# Designing a nanobody against a Bacillota hydrolase

The target is a hydrolase from Bacillota: MLKLFDYINIPRLTNDFKTDIKKMYVQNNKQNVFEHVENVAAMNVEIANMFGLDINLCEVSAYCHDIAAIIRPIDMLNYVKDQNLYLDASEEQHPFLLHQRFSAMITKEIFKINDEKILSAIMHHTTLKANPSRYDMALFVADKLAWDQGGTPPFYQIVKNSLNESLDLASLAYIDFIFTNNMILSPHKWLSDAYQWLKEYVLHNKS

The starting nanobody, numbered sequentially, is: EVQLVESGGGLVQAGGSLRLSCVASGILVSLVVMAWYRQPPGNERDWVATITFRGTIYADSVKGRFTVSRDNAKNTLYLQMNSLEPEDTATYYCWDFLREIWGQGTLVTVSS

In silico complex, binder last:
Amino acid sequence: MLKLFDYINIPRLTNDFKTDIKKMYVQNNKQNVFEHVENVAAMNVEIANMFGLDINLCEVSAYCHDIAAIIRPIDMLNYVKDQNLYLDASEEQHPFLLHQRFSAMITKEIFKINDEKILSAIMHHTTLKANPSRYDMALFVADKLAWDQGGTPPFYQIVKNSLNESLDLASLAYIDFIFTNNMILSPHKWLSDAYQWLKEYVLHNKS
Amino acid sequence: EVQLVESGGGLVQAGGSLRLSCVASGILVSLVVMAWYRQPPGNERDWVATITFRGTIYADSVKGRFTVSRDNAKNTLYLQMNSLEPEDTATYYCWDFLREIWGQGTLVTVSS
Repeated sequence: MLKLFDYINIPRLTNDFKTDIKKMYVQNNKQNVFEHVENVAAMNVEIANMFGLDINLCEVSAYCHDIAAIIRPIDMLNYVKDQNLYLDASEEQHPFLLHQRFSAMITKEIFKINDEKILSAIMHHTTLKANPSRYDMALFVADKLAWDQGGTPPFYQIVKNSLNESLDLASLAYIDFIFTNNMILSPHKWLSDAYQWLKEYVLHNKS
Repeated sequence: EVQLVESGGGLVQAGGSLRLSCVASGILVSLVVMAWYRQPPGNERDWVATITFRGTIYADSVKGRFTVSRDNAKNTLYLQMNSLEPEDTATYYCWDFLREIWGQGTLVTVSS
């Protein structure tokens, strides 16, 4: 897959994952994305500690989640069309949304990481999915809370407060903010499915 | 490639007005939620306003004085700033919610 993008520099892998993943971002002029990724990794490890999740799985999924930033969004869109792969209407309108799918492919193909919890979390880190795993929700929430630009976004406090209760409530708080405030004109189907599933799940699982 | 370019900043006396522009390329301003933030000298970036598909939300400190609008034909977001105070001195940034992309900023200085 990456060989079709001649501008991408793939480093020689050394079996030292943290060194290799950093090289992948930096050698492709994405040092600023790597800095964001480090913040997300720190947050996802914190969430893993809060909820008793596998720290290594959470850290690895965070480091990999934005690796497709090295690919131009239009090139991702053209690849999906040329291969006749599934394409959501929101992905056609906003090709950058494909980065979650391509990051999962890079993680599997280049870094040889086949753990389905890691791959699923990366694949759904922007949109989530219906019936998400705890790892899906952890990375999803970590990505929203790892705010490093100053001036917290309007959803920040409600997501952070909800996280003190559960991953499901934190995920729902973000998605509910998105739909209630019409933050996205044409939501990705996976985001809509996640919203419906979480509303029903939370309703049925009051404690 | 998505780019946001702010302009219209400058020096203005207290009580004056300025209109800031954010010209977008690589996206359509009509299809995304956008915001204005500002960074006072030596301080953290503060939220100013967000234009959503439901309407515009303003920070309390600017409500009634600042107005956000769009010009879809020019693919431009505007911030109209009236009744400016020295406390409004900052670098102003536009921001794309979905992509989390910032512009380079435009400096507004409000003198006494």

All structures and effects described here are unverified predictions from a structural model, not measurements.

## V33A/F53P/I57L

How would binding to the target shift if the binder took on V33A/F53P/I57L?

It would probably not shift. In CDR1, A33 still rests against target M183, and in CDR2, L57 grazes target N181 as isoleucine did. F53, also in CDR2, lies along target N182, M183, I184 and L185 and forms a backbone hydrogen bond with N182. Proline keeps only the L185 contact, and the contacts do not explain why this costs so little. The starting design remains the parent sequence.

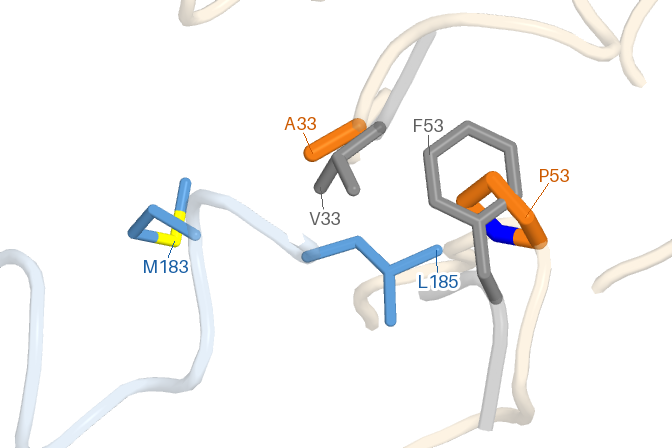
F53P and V33A near target M183 and L185, with the old binder laid onto the new pose, old side chains in gray, new ones in orange and target residues in blue. In every panel, a dashed line is a polar contact in that particular model; a bond that most other predictions lack is treated as absent in the text.

## L31Q/R54S

If L31Q/R54S were made, would you call the result a stronger or weaker binder?

Stronger, by prediction. R54 hydrogen-bonds to the backbone of target T180, whereas the short serine bonds to target N182, a polar partner it also packs against. Q31 in CDR1 only brushes target Q93 and H94, and binder T50 gains contact with target M183. Serine may fit more neatly, though neither mutation is tested alone. Both enter the parent sequence.

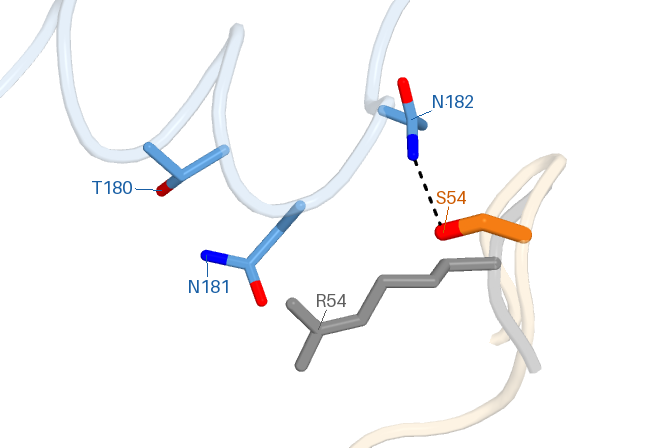
R54S beside target T180, N181 and N182.

## F53L/S54N/L98G

For binding to the target, is the F53L/S54N/L98G variant an upgrade or a downgrade?

A large predicted downgrade, with no reliable binding pose. Leucine removes the ring that covers target N182 through L185, and asparagine replaces the hydroxyl bonded to N182. In CDR3, glycine strips away the side chain touching target H94, F96 and L97. Any of these could contribute.

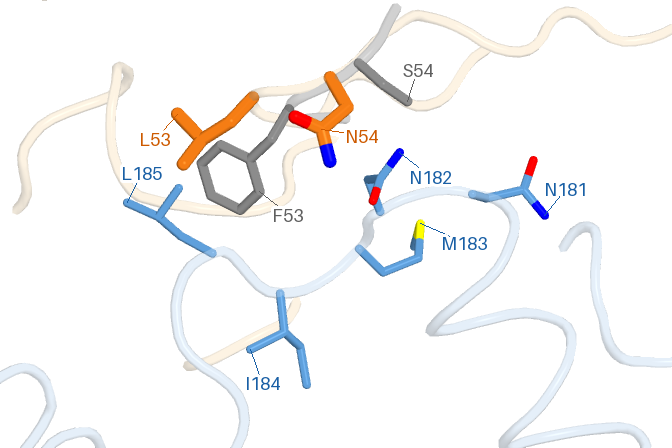
F53L and S54N near target N181 through L185, with the variant laid onto the earlier design's pose.

## Q31H/T52E/S54Y

True or false: compared with the parent sequence, Q31H/T52E/S54Y changes binding to the target very little.

False; predicted binding deteriorates sharply, and the model cannot place the binder with confidence. Q31 has little contact to lose, but T52 in CDR2 hydrogen-bonds to the backbone of target N181 and touches M183. A charged glutamate there and a bulky tyrosine at 54 may crowd this close fit.

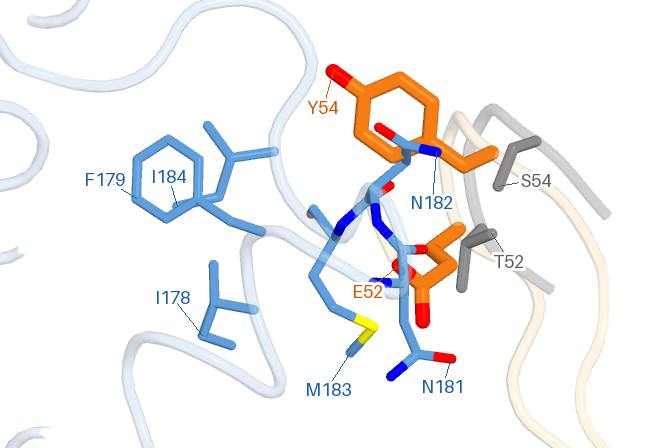
S54Y and T52E near target N181, N182 and M183, with the variant laid onto the earlier design's pose.

## Q31F/L98P

Does the Q31F/L98P variant represent an improvement in binding to the target?

No, the model predicts a major regression and finds no convincing pose. Phenylalanine puts a large nonpolar ring near target Q93 and H94. Proline may bend CDR3 where L98 meets target H94, F96 and L97.

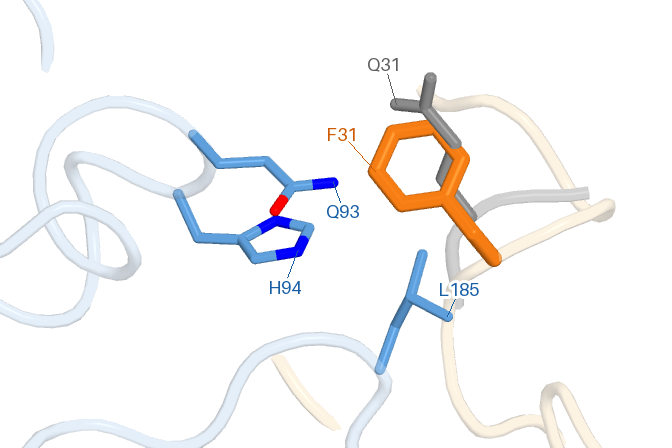
Q31F near target Q93, H94 and L185, with the variant laid onto the earlier design's pose.

## V33S/F53P/R99H

Is the V33S/F53P/R99H variant a stronger binder?

No, it is expected to be much weaker. S33 adds a hydrogen bond to the backbone of target M183, but P53 again keeps only target L185. In CDR3, H99 touches target F96 as arginine did, while binder L98 loses that contact. Since F53P was tolerated earlier, its cost may depend on the accompanying residues.

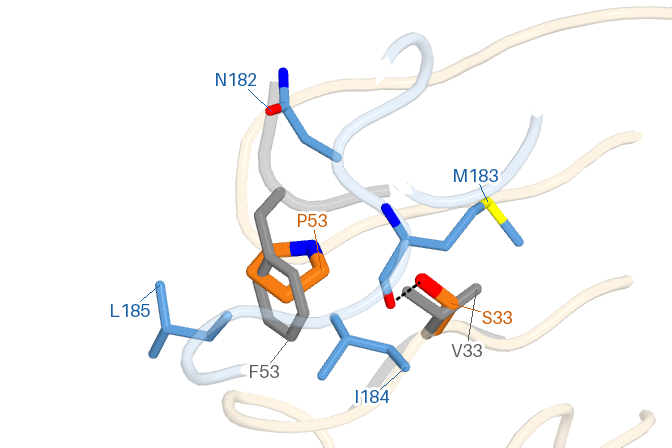
F53P and V33S beside target N182 through L185.

## Q31T/S54V/I57L

What would happen to binding if the binder took on Q31T/S54V/I57L?

It would likely weaken greatly. Valine still touches target N182 but has no hydroxyl to bond with it, and binder F53 loses its backbone bond to the same residue. L57 gives up isoleucine's packing against target P154 and F177, and T31 merely skims target H94. Binder L98 also leaves target F96, so the loosening appears widespread.

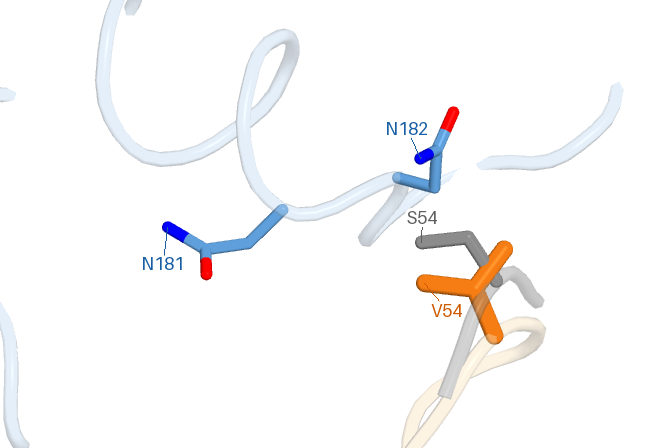
S54V beside target N181 and N182.

## F53H/F97I

With F53H/F97I, would you call the result a stronger or weaker binder?

Far weaker in the prediction, which yields no dependable pose. F97 in CDR3 sits against target I178 and M183, so both phenylalanines cover hydrophobic side chains. The more polar histidine and the smaller isoleucine may cover them less well.

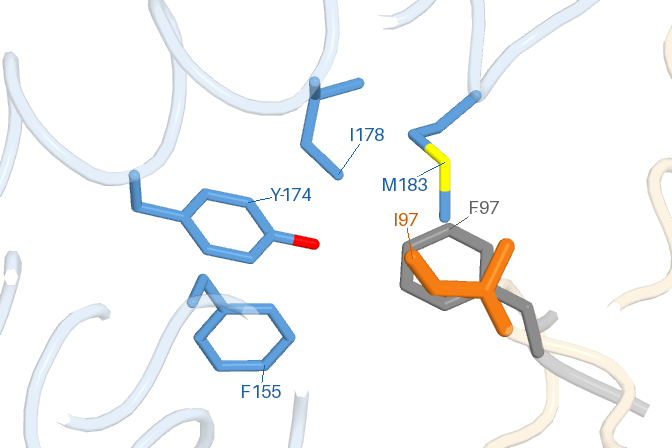
F97I among target F155, Y174, I178 and M183.

## S54G/R99F

Is the S54G/R99F variant an upgrade or a downgrade?

A steep downgrade, as modelled. Glycine loses the hydrogen bond to target N182 and hardly reaches it. F99 keeps the contact with target F96, but pairing two aromatic rings does not appear to compensate.

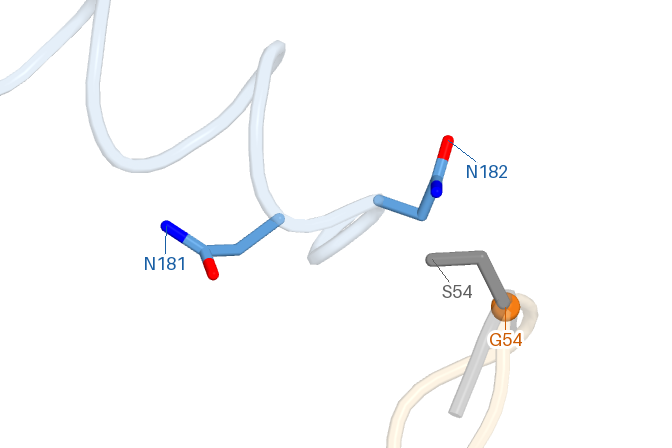
S54G beside target N181 and N182.

## G55K/R99H

True or false: G55K/R99H changes binding very little.

False; predicted binding improves. G55 in CDR2 has no lasting target contact, whereas lysine's long side chain lies against target N181 and hydrogen-bonds to it. H99 stays on target F96, although binder L98 loses that contact. The new N181 interaction plausibly helps, but its share is not isolated. Both mutations join the parent sequence.

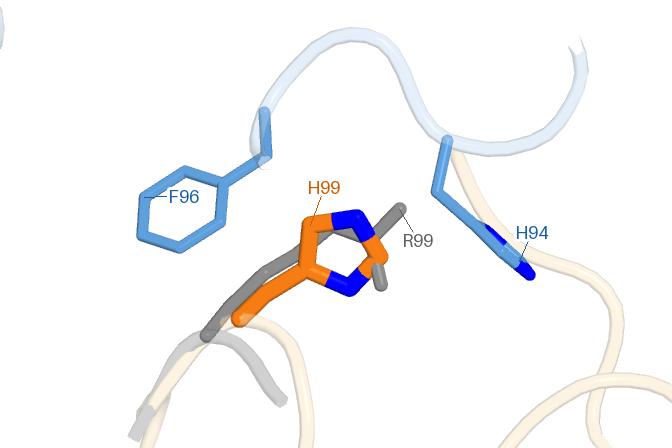
R99H beside target H94 and F96.

## T50S/S54R

Does T50S/S54R improve binding to the target?

No, it is a predicted regression. Without threonine's methyl group, position 50 in CDR2 loses target M183. The restored R54 touches target N182 but lacks serine's hydrogen bond. New contacts from binder E44 and W47 to target G151 and P153, respectively, apparently do not offset these losses.

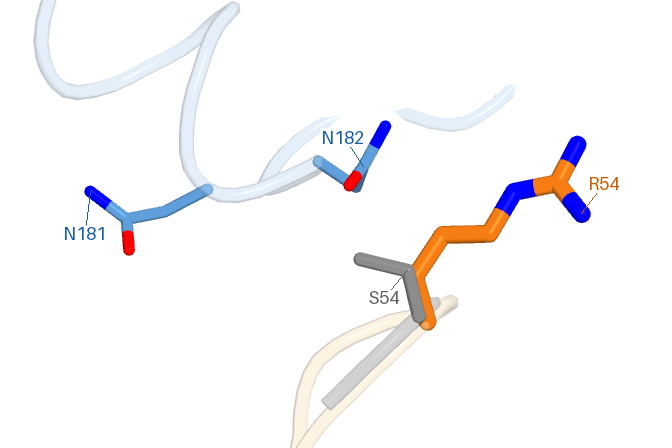
S54R beside target N181 and N182.

## V32N/F53P/W95R

Is the V32N/F53P/W95R variant a stronger binder?

No, it is modelled as far weaker, with no settled pose. V32 in CDR1 only grazes target H94, but W95 in CDR3 packs against target W147. Arginine puts a charge into that aromatic contact, while P53 removes another ring from the interface.

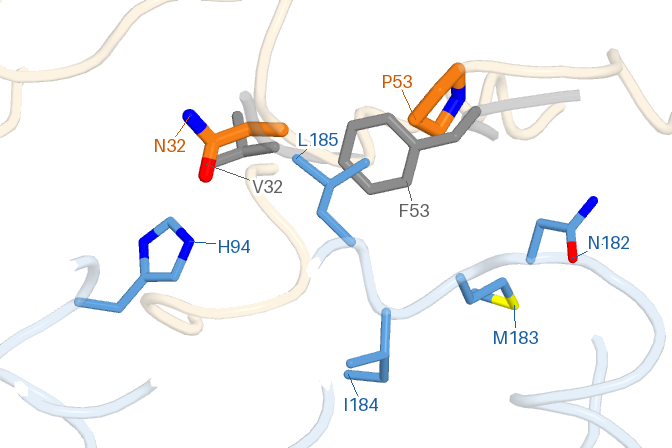
F53P and V32N near target H94 and N182 through L185.

## V29I/I57L/L98I

How would binding shift with V29I/I57L/L98I?

It would probably strengthen. Position 29 in CDR1 has no stable target contact before or after. Position 57 moves from target P154 to N181, and I98 keeps leucine's contact with target H94. Elsewhere, binder Y37 gains target P153 and binder F97 gains target I184, suggesting that these conservative swaps help the binder seat more closely. All three are carried into the parent sequence.

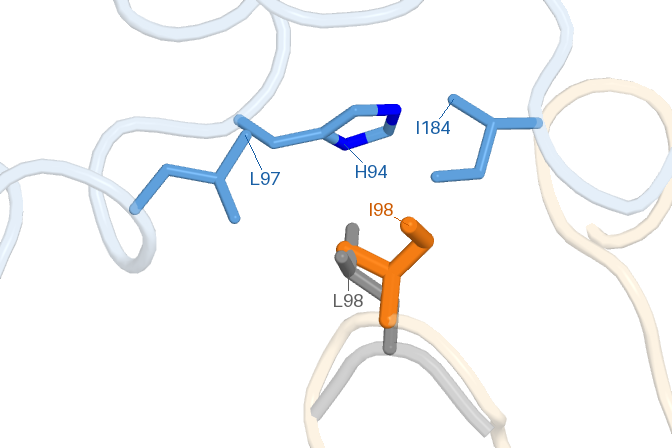
L98I near target H94, L97 and I184.

## I29V/F53P

Would I29V/F53P give a stronger or weaker binder?

Much weaker, according to the model, which offers no trustworthy pose. I29 has no steady contact to lose, making F53P the likelier cause: proline lacks both the aromatic ring and the backbone NH for engaging target N182 through L185. Its tolerance in the first trial remains unexplained.

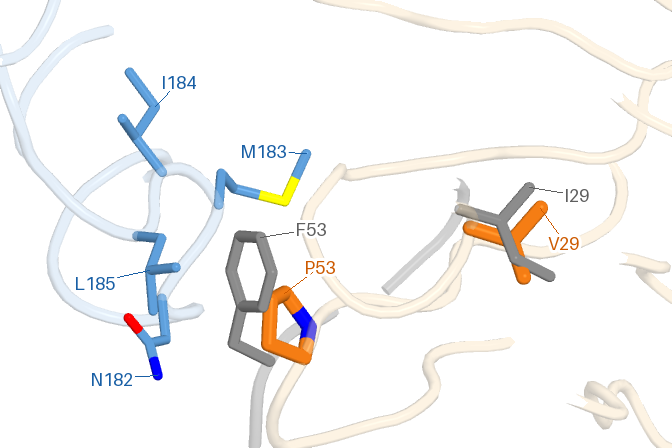
F53P and I29V with target N182 through L185, with the variant laid onto the earlier design's pose.

## F53N/H99F/E100W

For binding, is F53N/H99F/E100W an upgrade or a downgrade?

A severe downgrade is predicted, and the pose becomes uncertain. Asparagine is a small, polar substitute for the ring against target M183, I184 and L185. In CDR3, H99 rests on target F96 and E100 just reaches it, so two larger rings may crowd that spot.

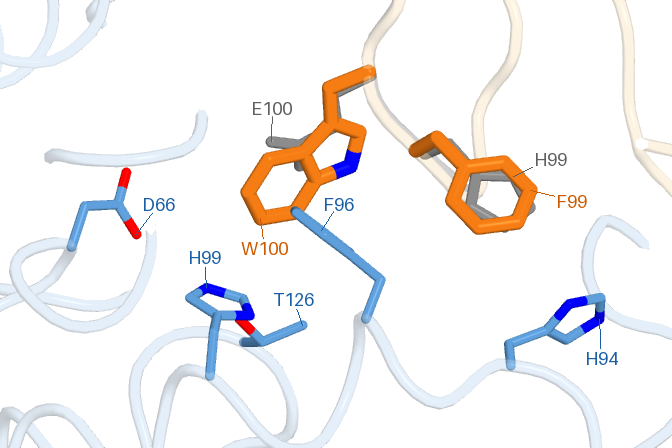
E100W and H99F near target H94, F96 and H99, with the variant laid onto the earlier design's pose.

## V33I/F53L/F97W

True or false: V33I/F53L/F97W leaves binding much as it is.

False; predicted binding falls heavily, without a credible pose. All three parent residues touch target M183, and F97 also meets target I178 and I184. The replacements stay hydrophobic but change size, which suggests that shape matters here too.

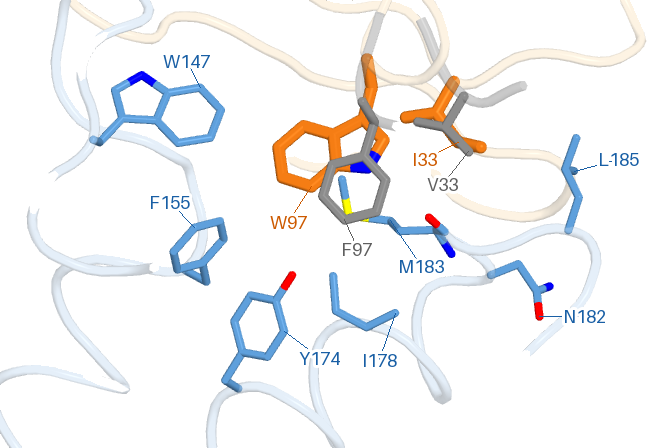
F97W and V33I near target W147, I178, M183 and L185.

## L57E/W95M

Does the L57E/W95M variant represent an improvement?

No, the prediction is a large regression with no clear pose. Glutamate introduces a charge where L57 lies against target N181. Methionine is nonpolar but lacks tryptophan's broad face, so it may pack poorly against target W147.

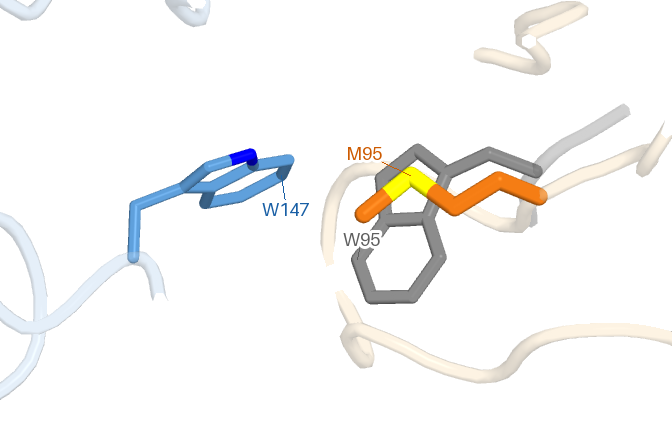
W95M beside target W147.

## Q31L/H99R/E100D

Is the Q31L/H99R/E100D variant a stronger binder?

No, it is predicted to be far weaker. In the parent sequence, Q31 now hydrogen-bonds to target Q93, which leucine's side chain cannot do. R99 loses target F96 and only skims H94, while the shorter D100 makes no steady contact. Binder F97 and I98 also lose target I184 and H94, respectively, suggesting that CDR3 pulls away.

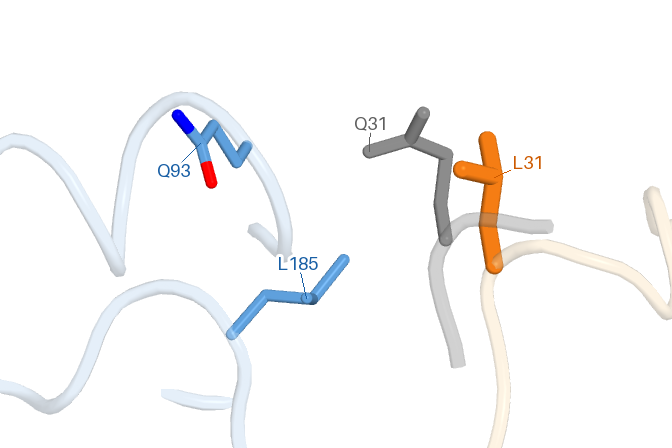
Q31L near target Q93 and L185.

## The resulting design

The best design overall carries V29I/L31Q/R54S/G55K/I57L/L98I/R99H. It has a confidently modelled interface and is predicted to bind far better than the start.

Its sequence is: EVQLVESGGGLVQAGGSLRLSCVASGILISQVVMAWYRQPPGNERDWVATITFSKTLYADSVKGRFTVSRDNAKNTLYLQMNSLEPEDTATYYCWDFIHEIWGQGTLVTVSS

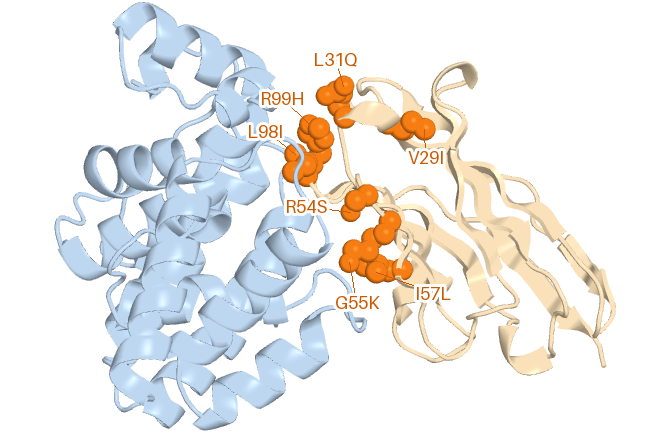
The whole final complex, with the target in pale blue, the binder in pale orange and side chains that differ from the start as orange spheres.

## What does this target want from a binder?

The predictions favor hydrophobic cover around target M183 and its loop. Binder F53 and F97 supply rings, with the smaller V33 and T50 alongside. Binder W95, together with framework Y37 and W102, gives aromatic contact with target W147, and framework R45 makes a backbone bond to target T152.

At target N181 and N182, the predictions favor polar partners: hydrogen bonds from binder T52, K55 and the F53 backbone, plus a small serine at 54, although its own bond is absent from the final model. L57 adds packing against target N181. On the neighboring patch, binder Q31 bonds to target Q93, while I98 and H99 rest on target H94 and F96.

Every trial changes several residues, so single-position lessons are inferences. With that caution, the predictions argue against replacing binder W95, F97 or S54, putting glutamate at 52 or 57, placing glycine or proline at 98, or using phenylalanine at 99. They also favor keeping F53, since all but one of the variants that replace it are modelled as much weaker.